Mutating a nanobody against Paucidesulfovibrio FliT

The target is the flagellar protein FliT from Paucidesulfovibrio.

Target sequence: MSSALELLEQATCTAQEEMRLLREGDLDGAAELARRREFLVAESWRLRDESVEKRMLEALQRLQDLHQGIVGEARRQREDVRQELQQLQGKRKRSVAYGSQRRHPGAGMPRFVNRMG

Starting nanobody, numbered sequentially along the chain: QVQLVESGGGLVQAGGSLRLSCAASGFTPGGYIEYWYRQAPGKEREWVAAISSDGVYKRYADSVKGRFTISRDNAKNTVYLQMNSLKPEDTAVYYCNVVIFGPGGLIDEYWGQGTQVTVSA

In silico complex, binder last:
């Protein structure tokens, strides 16, 4: 098996795990895998040869489909976090006997949304 | 349109140093890898170094490890190749190359025009 095809298989597995992490809300883990995927794809292209070109193009097409799904999921995750923060900000605006919460970003919201680009 | 412009080449004595730059314009967002290649007269173009878009992953050809360093300044969309301890064997036209994972599963690949590096004995 050529090194280029092996790297694309690794990129495909990485993309699938990246999507799983996104769906679980692990945005930092997904971002790490996105960087690994980018590197694997580019290295497979550098190591390409004519004997495997057709199979590489087929694998790259599958990776592009996965990539589009990843972009969509990352966008949905950012929107879900934004809406959740708005709901918590509404609850925090109500006065309580002991004063308002201090030093957000949200004492009860430790998670930040990573941008996926 | 993405355009790549290399600069920093020239004539230098063996043991000397040069710093090459690859300035990108018409920047394409998303993941991409920048490569340096070189081509000596009568020889095939060969890979020299690679750097990822965030600078985390760097790779070097065995022939340049320990002598060349790749880096990037994303605010300027510029990648650098610091070449130290230059040898006559490093004489070549140096090209920057950008590989972008494009729409429809296509790889978009861009090349600069190259910059000459000549190392005299």
């Amino acid at each position: 098996m050529s090194s280029a095809l092996e790297l694309l298989e690794q990129a495909t597995c990485t993309a699938q795990e990246e999507m799983r992490l996104l769906r679980e809300g692990d945005l930092d883990g997904a971002a790490e895998l996105a960087r690994r995927r980018e590197f694997l794809v580019a290295e497979s292209w550098r190591l390409r040869d004519e004997s495997v070109e057709k199979r590489m193009l087929e694998a790259l097409q599958r990776l592009q489909d996965l990539h589009q799904g990843i972009v969509g999921e990352a966008r949905r995750q950012r929107e879900d976090v934004r809406q959740e923060l708005q709901q918590l900000q509404g609850k925090r605006k109500r006065s309580v006997a002991y004063g308002s919460q201090r030093r957000h970003p949200g004492a009860g919201m430790p998670r930040f949304v990573n941008r996926m680009g | 349109q993405v355009q790549l412009v290399e600069s920093g080449g020239g004539l230098v004595q063996a043991g000397g140093s040069l710093r090459l730059s690859c300035a990108a314009s018409g920047f394409t967002p998303g993941g991409y890898i920048e490569y340096w290649y070189r081509q000596a007269p009568g020889k095939e173009r060969e890979w020299v170094a690679a750097i990822s878009s965030d600078g985390v992953y760097k790779r070097y050809a065995d022939s340049v490890k320990g002598r060349f360093t790749i880096s990037r300044d994303n605010a300027k969309n510029t990648v650098y190749l610091q070449m130290n301890s230059l040898k006559p064997e490093d004489t070549a036209v140096y090209y920057c190359n950008v590989v972008i994972f494009g729409p429809g599963g296509l790889i978009d690949e861009y090349w600069g025009q190259g910059t000459q590096v000549t190392v005299s004995a």

All structures and binding effects described here come from computation, not measurement.

1. The predicted affinity conferred by I33W, G102R and G105S probably trails that of the starting nanobody, which remains the working design. In CDR1, I33 rests against the target's A42, while the two CDR3 glycines only graze the target. The variant has no reliable pose, so crowding by the tryptophan is just a guess.

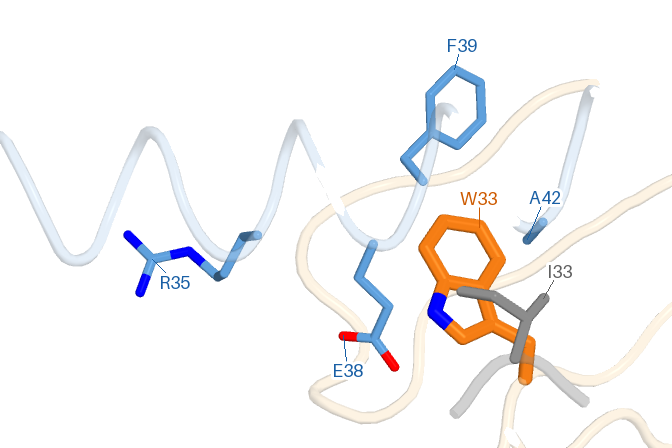
I33W near target R35, E38, F39 and A42, with the old side chain gray, the new one orange and target residues blue. Only one of the repeated predictions is pictured each time, with dashes for its possible hydrogen bonds; the discussion ignores those that don't recur across predictions.

2. For F101L, G105V and I107P, all in CDR3, the predicted outcome is a gain of affinity. The pose shifts: position 101 trades target L60 for E38 while keeping V41, V105 packs against L60 and Q61, and P107 keeps W45 but leaves L60. The binder's L106 also reaches W45 and L57. The loop plausibly fits this largely nonpolar surface better, and all three mutations carry forward.

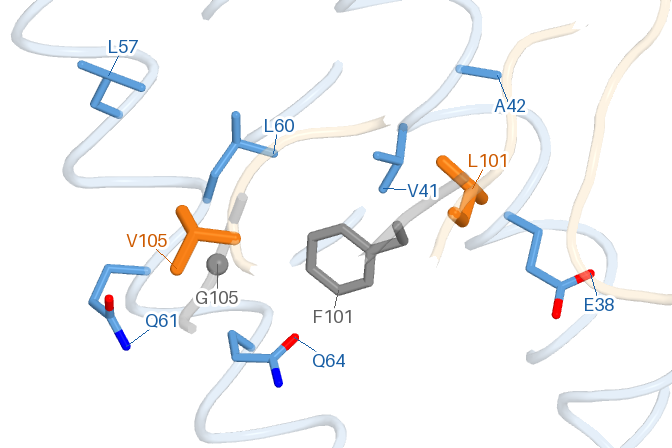
F101L and G105V with target E38, V41, A42, L57, L60, Q61 and Q64.

3. Looking at I33T and L106F, the modelled binding verdict is favorable, and both join the working design. T33 keeps the isoleucine's contacts with target F39 and A42, while position 106 moves from W45 and L57 onto L60, a suitably hydrophobic partner for an aromatic ring. The binder repositions, gaining some contacts and losing others, so neither mutation can claim the credit alone.

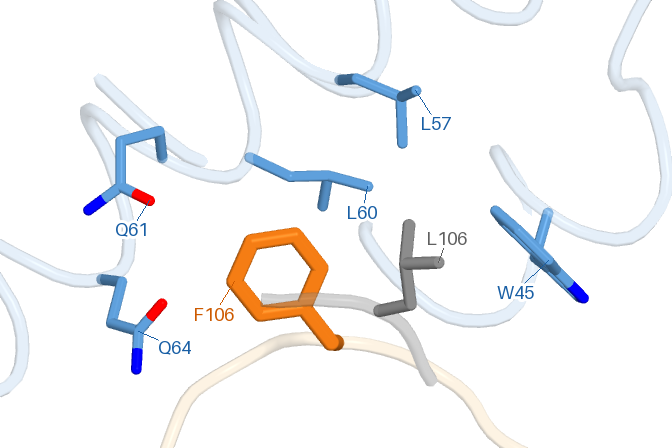
L106F with target W45, L57, L60, Q61 and Q64.

4. After G104Q and V105L, the binder is expected to roughly match the working design in affinity, and neither is kept. Q104 adds a backbone-mediated hydrogen bond to target Q64, but L105 retains only H67 from the valine's contacts with L60, L63, Q64 and H67. The two effects may cancel.

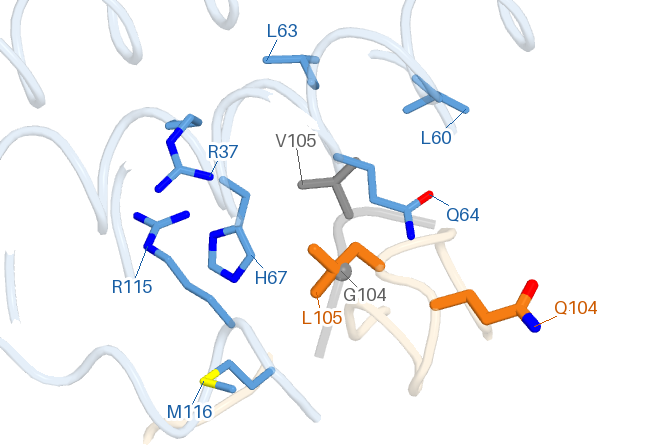
G104Q and V105L with target R37, L60, L63, Q64, H67, R115 and M116.

5. After G31L, T33V and Y35K, all in CDR1, predicted affinity for the target is far lower. G31 hardly touches the target, and T33 lies against its F39 and A42. Y35 hydrogen-bonds to the backbone of target A42 and E43 and to the E43 side chain, and also packs against R46. Lysine is unlikely to reproduce all that, but no dependable pose emerges to confirm it.

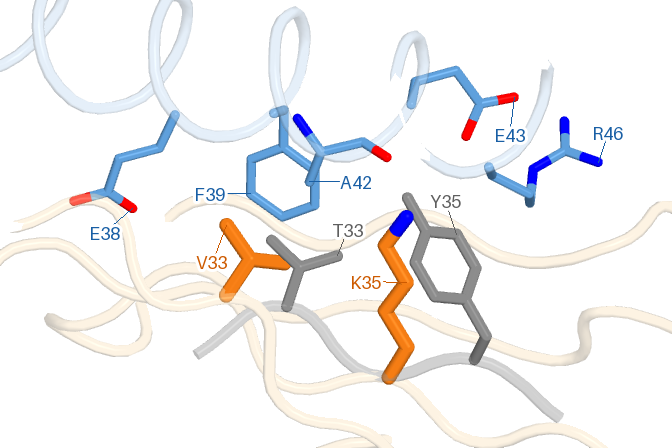
Y35K and T33V with target E38, F39, A42, E43 and R46.

6. The modelled affinity conferred by Y35I, R59F and L101M falls far short of the working design's. Isoleucine lacks the tyrosine's reach and hydroxyl. The other mutations alter side chains lying against target F39 (R59) and E38 and V41 (L101). With the variant's placement uncertain, losing Y35 is a suspected cause only.

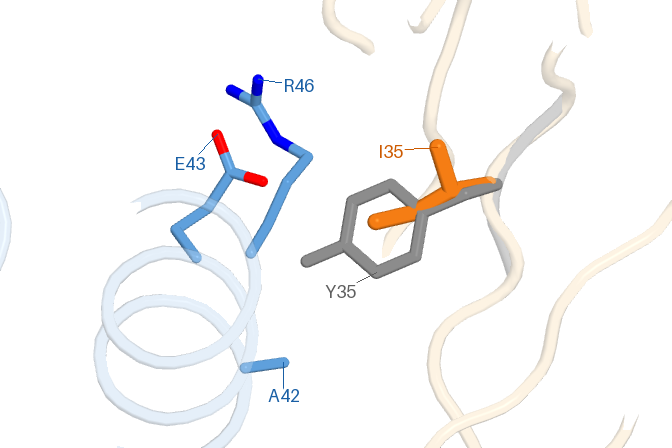
Y35I laid onto the earlier design's pose, with target A42, E43 and R46.

7. For G31H and R59Y, the prediction is a loss of affinity. H31 stays as marginal to target E38 as the glycine, and Y59 still packs against F39, but the binder's Y35 loses its bond to the E43 side chain. Removing a positive charge near that glutamate may contribute, although the pair cannot be separated.

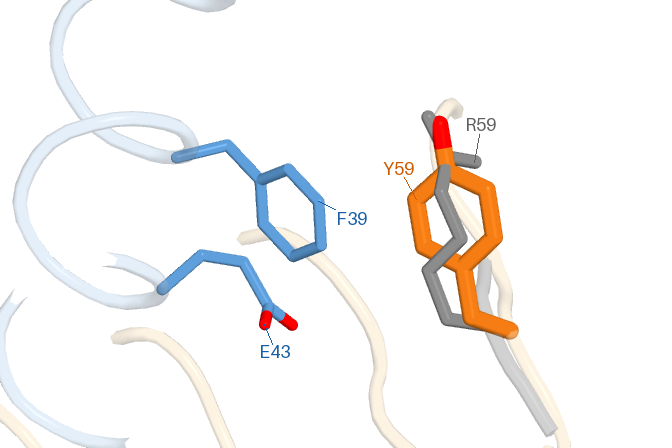
R59Y with target F39 and E43.

8. Looking at Y35W, D54Q and R59N, the computed binding verdict is strongly unfavorable. W35 packs against target A42, W45 and R46 but makes none of the tyrosine's hydrogen bonds. In CDR2, neutral Q54 touches target R35 without the aspartate's salt bridge, and the shorter N59 leaves F39. Packing alone apparently cannot replace those polar interactions.

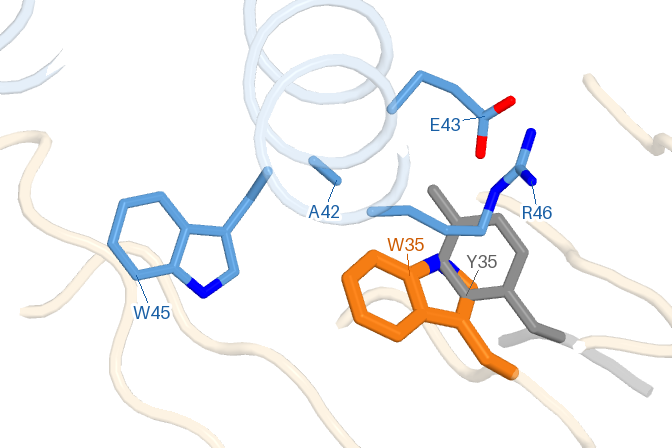
Y35W with target A42, E43, W45 and R46.

9. After Y57E and V99N, the binder shows a predicted gain in affinity, and both enter the working design. In CDR2, position 57 gives up target R36 but keeps F39. In CDR3, asparagine retains the valine's contact with A42, hydrogen-bonds to that residue's backbone and reaches W45. The binder's T33 now hydrogen-bonds to E38, and its I100 packs there too. These additions seem to outweigh the packing lost by binder L101 and V105.

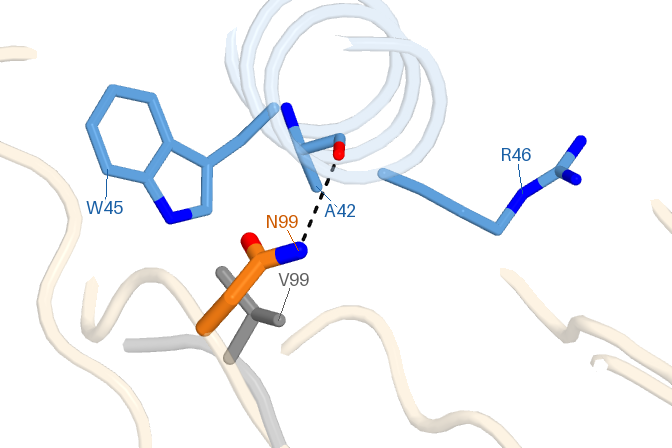
V99N with target A42, W45 and R46.

10. After S53K and I100N, affinity for the target is computed to be lower. K53 in CDR2 comes up against target R35, which puts like charges together. I100 covers target E38, V41 and A42, whereas the polar N100 holds no steady contact, and the binder's P103 lets go of H67. Either repulsion or lost hydrophobic packing could be responsible.

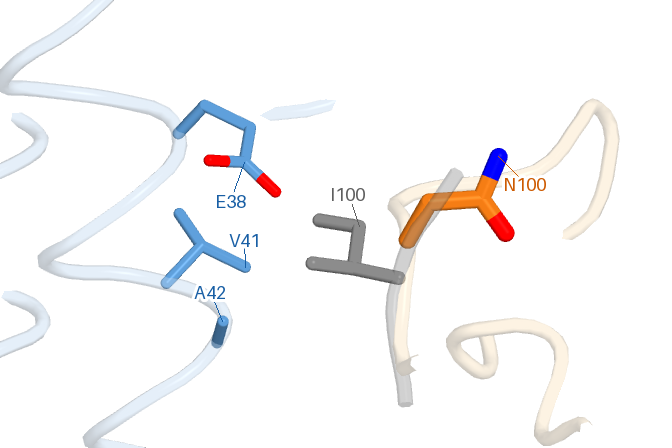
I100N with target E38, V41 and A42.

11. The expected affinity conferred by T33I and V105M is far below the working design's. I33 packs against target E38, F39 and A42 but loses the threonine's hydrogen bonds to E38. M105 reaches H67, where the valine by now only brushes Q64. The pose shifts, and binder N99 loses its bond to the A42 backbone. The starting nanobody also has I33, so the hydroxyl's value may depend on the contacts established since.

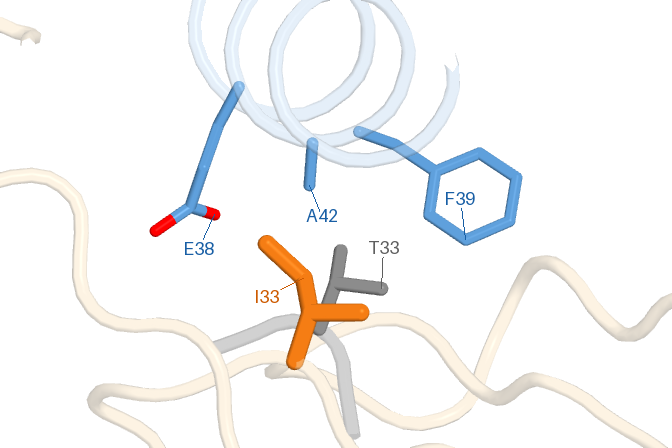
T33I with target E38, F39 and A42.

12. For T33V and S53G, the predicted outcome is a large loss of affinity. Valine is close to threonine in shape and keeps target F39 and A42, but the bonds to E38 disappear. Binder N99 and I100 also lose contacts as the pose moves. Since S53 only skims target R35 and E38, the missing T33 hydroxyl is the likelier cause, though glycine may also loosen CDR2.

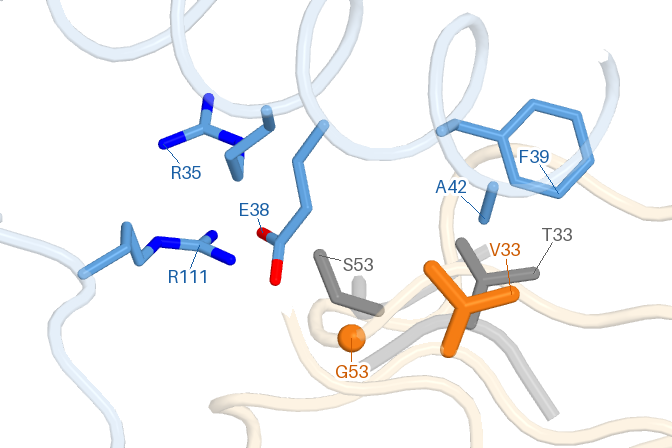
T33V and S53G with target R35, E38, F39, A42 and R111.

13. Looking at G102Y and V105S, the predicted binding verdict is about neutral, and the working design stands. Both positions make only glancing contact before and after. In a shifted pose, binder N99 loses target A42, while L101 gains L60 and Q64 and F106 gains W45. New CDR3 packing can apparently offset the loss of N99's hydrogen bond.

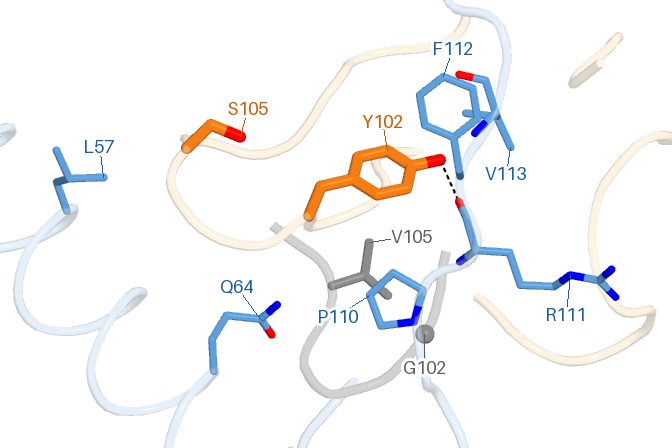
G102Y and V105S with target L57, Q64, P110, R111, F112 and V113, the old binder laid onto the new pose.

14. After T33Q and G104F, the binder is predicted to suffer a large loss in affinity. Glutamine is polar but may be too long to take over the threonine's bonds to target E38. Phenylalanine adds bulk where glycine sits loosely near target R37, Q64 and H67. No convincing pose is found, leaving the cause open.

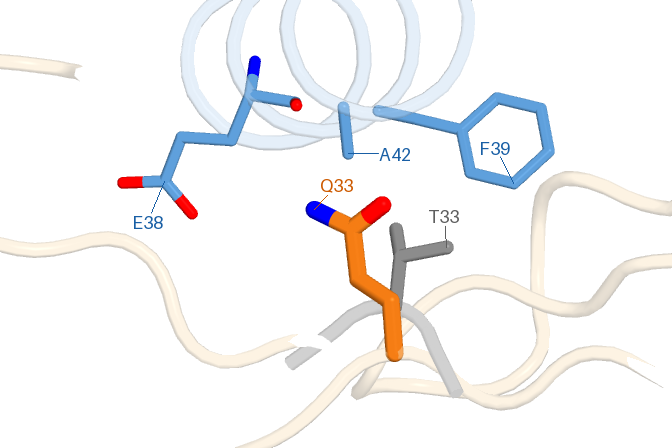
T33Q with target E38, F39 and A42.

15. After T33V and D54G, modelled affinity for the target is much lower. V33 again keeps its packing without bonding to target E38, and binder N99 again loses its bond to A42. G54 also forfeits the salt bridge with target R35. The repeat suggests that T33 helps hold N99 in place, though valine never appears without another mutation.

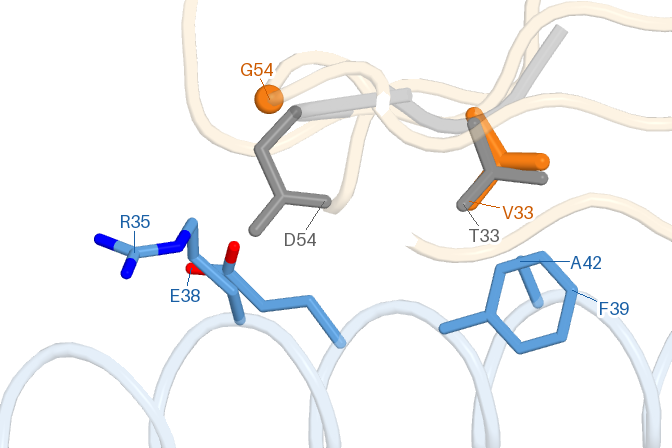
T33V and D54G with target R35, E38, F39 and A42.

16. The computed affinity conferred by P103N, P107I and E109W trails the working design's by a wide margin. P103 packs against target E38 and H67 and makes a backbone-mediated bond to H67, while N103 has no lasting contact. I107 keeps W45 but loses L60. W109 packs against W45 at the cost of the glutamate's hydrogen bond to it and salt bridge with R48. The pose shifts, perhaps because replacing both prolines relaxes CDR3.

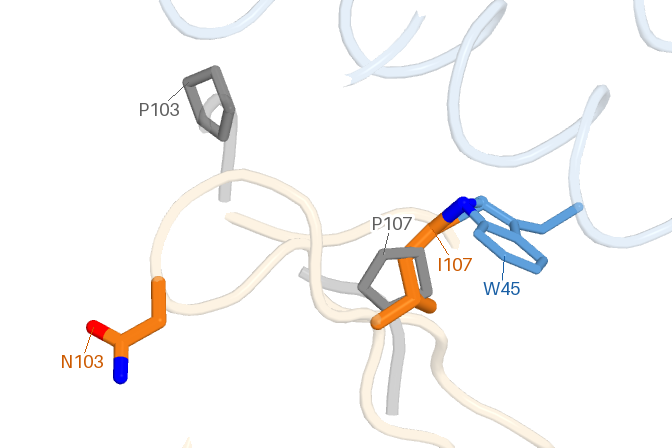
P103N and P107I with target W45, the old binder laid onto the new pose.

17. For N99Q and I100L, the expected outcome is a loss of affinity. The longer Q99 keeps target W45 but misses A42, and L100 fails to hold the isoleucine's patch on E38, V41 and A42. Binder P103 also disengages as the pose changes. Both swaps are conservative, which suggests that length and branching matter here.

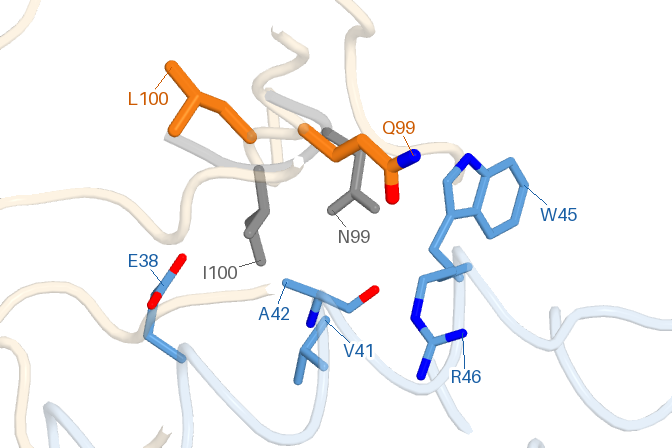
N99Q and I100L with target E38, V41, A42, W45 and R46.

18. Looking at Y35R, G104S and E109L, the modelled binding verdict is heavily unfavorable. Arginine replaces the tyrosine bonded to target A42 and E43, and leucine cannot form the salt bridge with R48. G104 has little contact to lose. The variant cannot be placed with confidence, so these explanations rest on the old contacts.

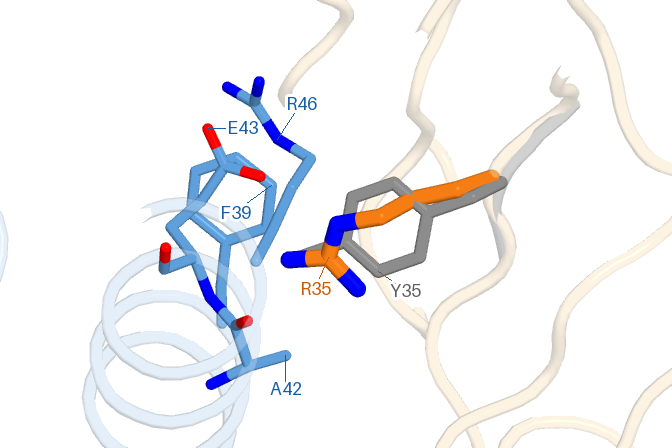
Y35R laid onto the earlier design's pose, with target F39, A42, E43 and R46.

19. After T33G, E57D and F106M, the binder shows a steep predicted drop in affinity. Glycine removes the hydroxyl near target E38, aspartate shortens a side chain lying against F39, and methionine replaces the ring covering L57, L60 and Q64. Without a trustworthy pose, the blame cannot be divided.

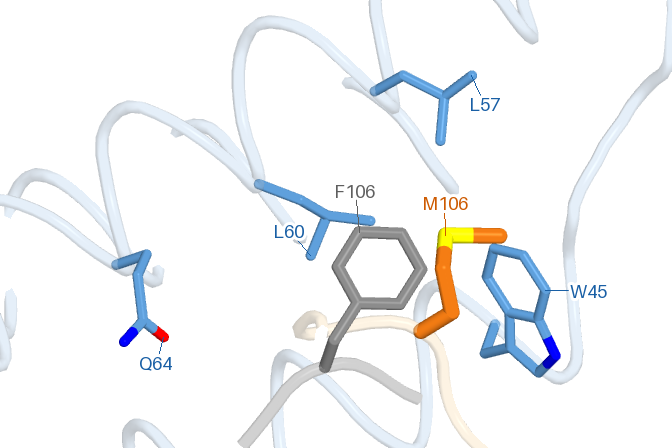
F106M with target W45, L57, L60 and Q64.

The best design overall comes from step 9 and carries I33T, Y57E, V99N, F101L, G105V, L106F and I107P. It has a confidently modelled interface and is predicted to bind far better than the start.

Final sequence: QVQLVESGGGLVQAGGSLRLSCAASGFTPGGYTEYWYRQAPGKEREWVAAISSDGVEKRYADSVKGRFTISRDNAKNTVYLQMNSLKPEDTAVYYCNVNILGPGVFPDEYWGQGTQVTVSA

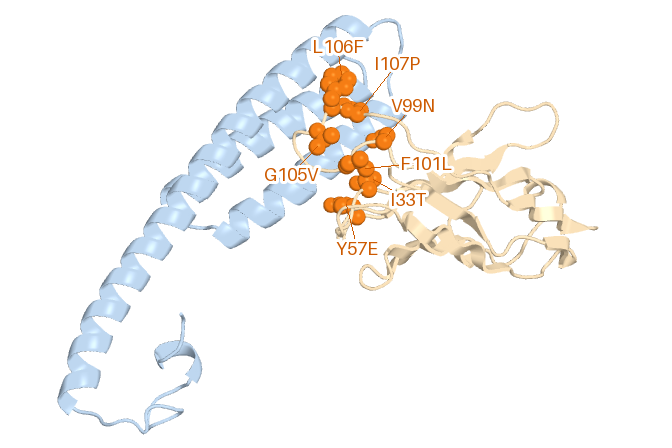
The final complex, with the target pale blue, the binder pale orange and side chains that differ from the start as orange spheres.

The predictions favor a binder that combines hydrogen bonds with close packing along the target helix from E38 to R46. That means a small hydroxyl side chain at binder position 33 for E38, tyrosine at 35 for A42 and E43, asparagine at 99 for the A42 backbone, and isoleucine at 100 over V41. Binder S52, E57 and R59 cover target F39, and framework W47 meets R46.

Around that core, they favor acidic residues at binder positions 54 and 109, facing target R35 and R48. They also favor nonpolar rings in CDR3: P103 at target H67, F106 over L57 and L60, and P107 against W45 and L60. Binder positions 102, 104 and 105 tolerate some substitutions, with no predicted gain over the working design.

Avoid replacing Y35 or the established T33, removing the salt bridges, or reshaping positions 99 and 100. Every step changes several residues together, so these preferences are inferred from patterns across the variants.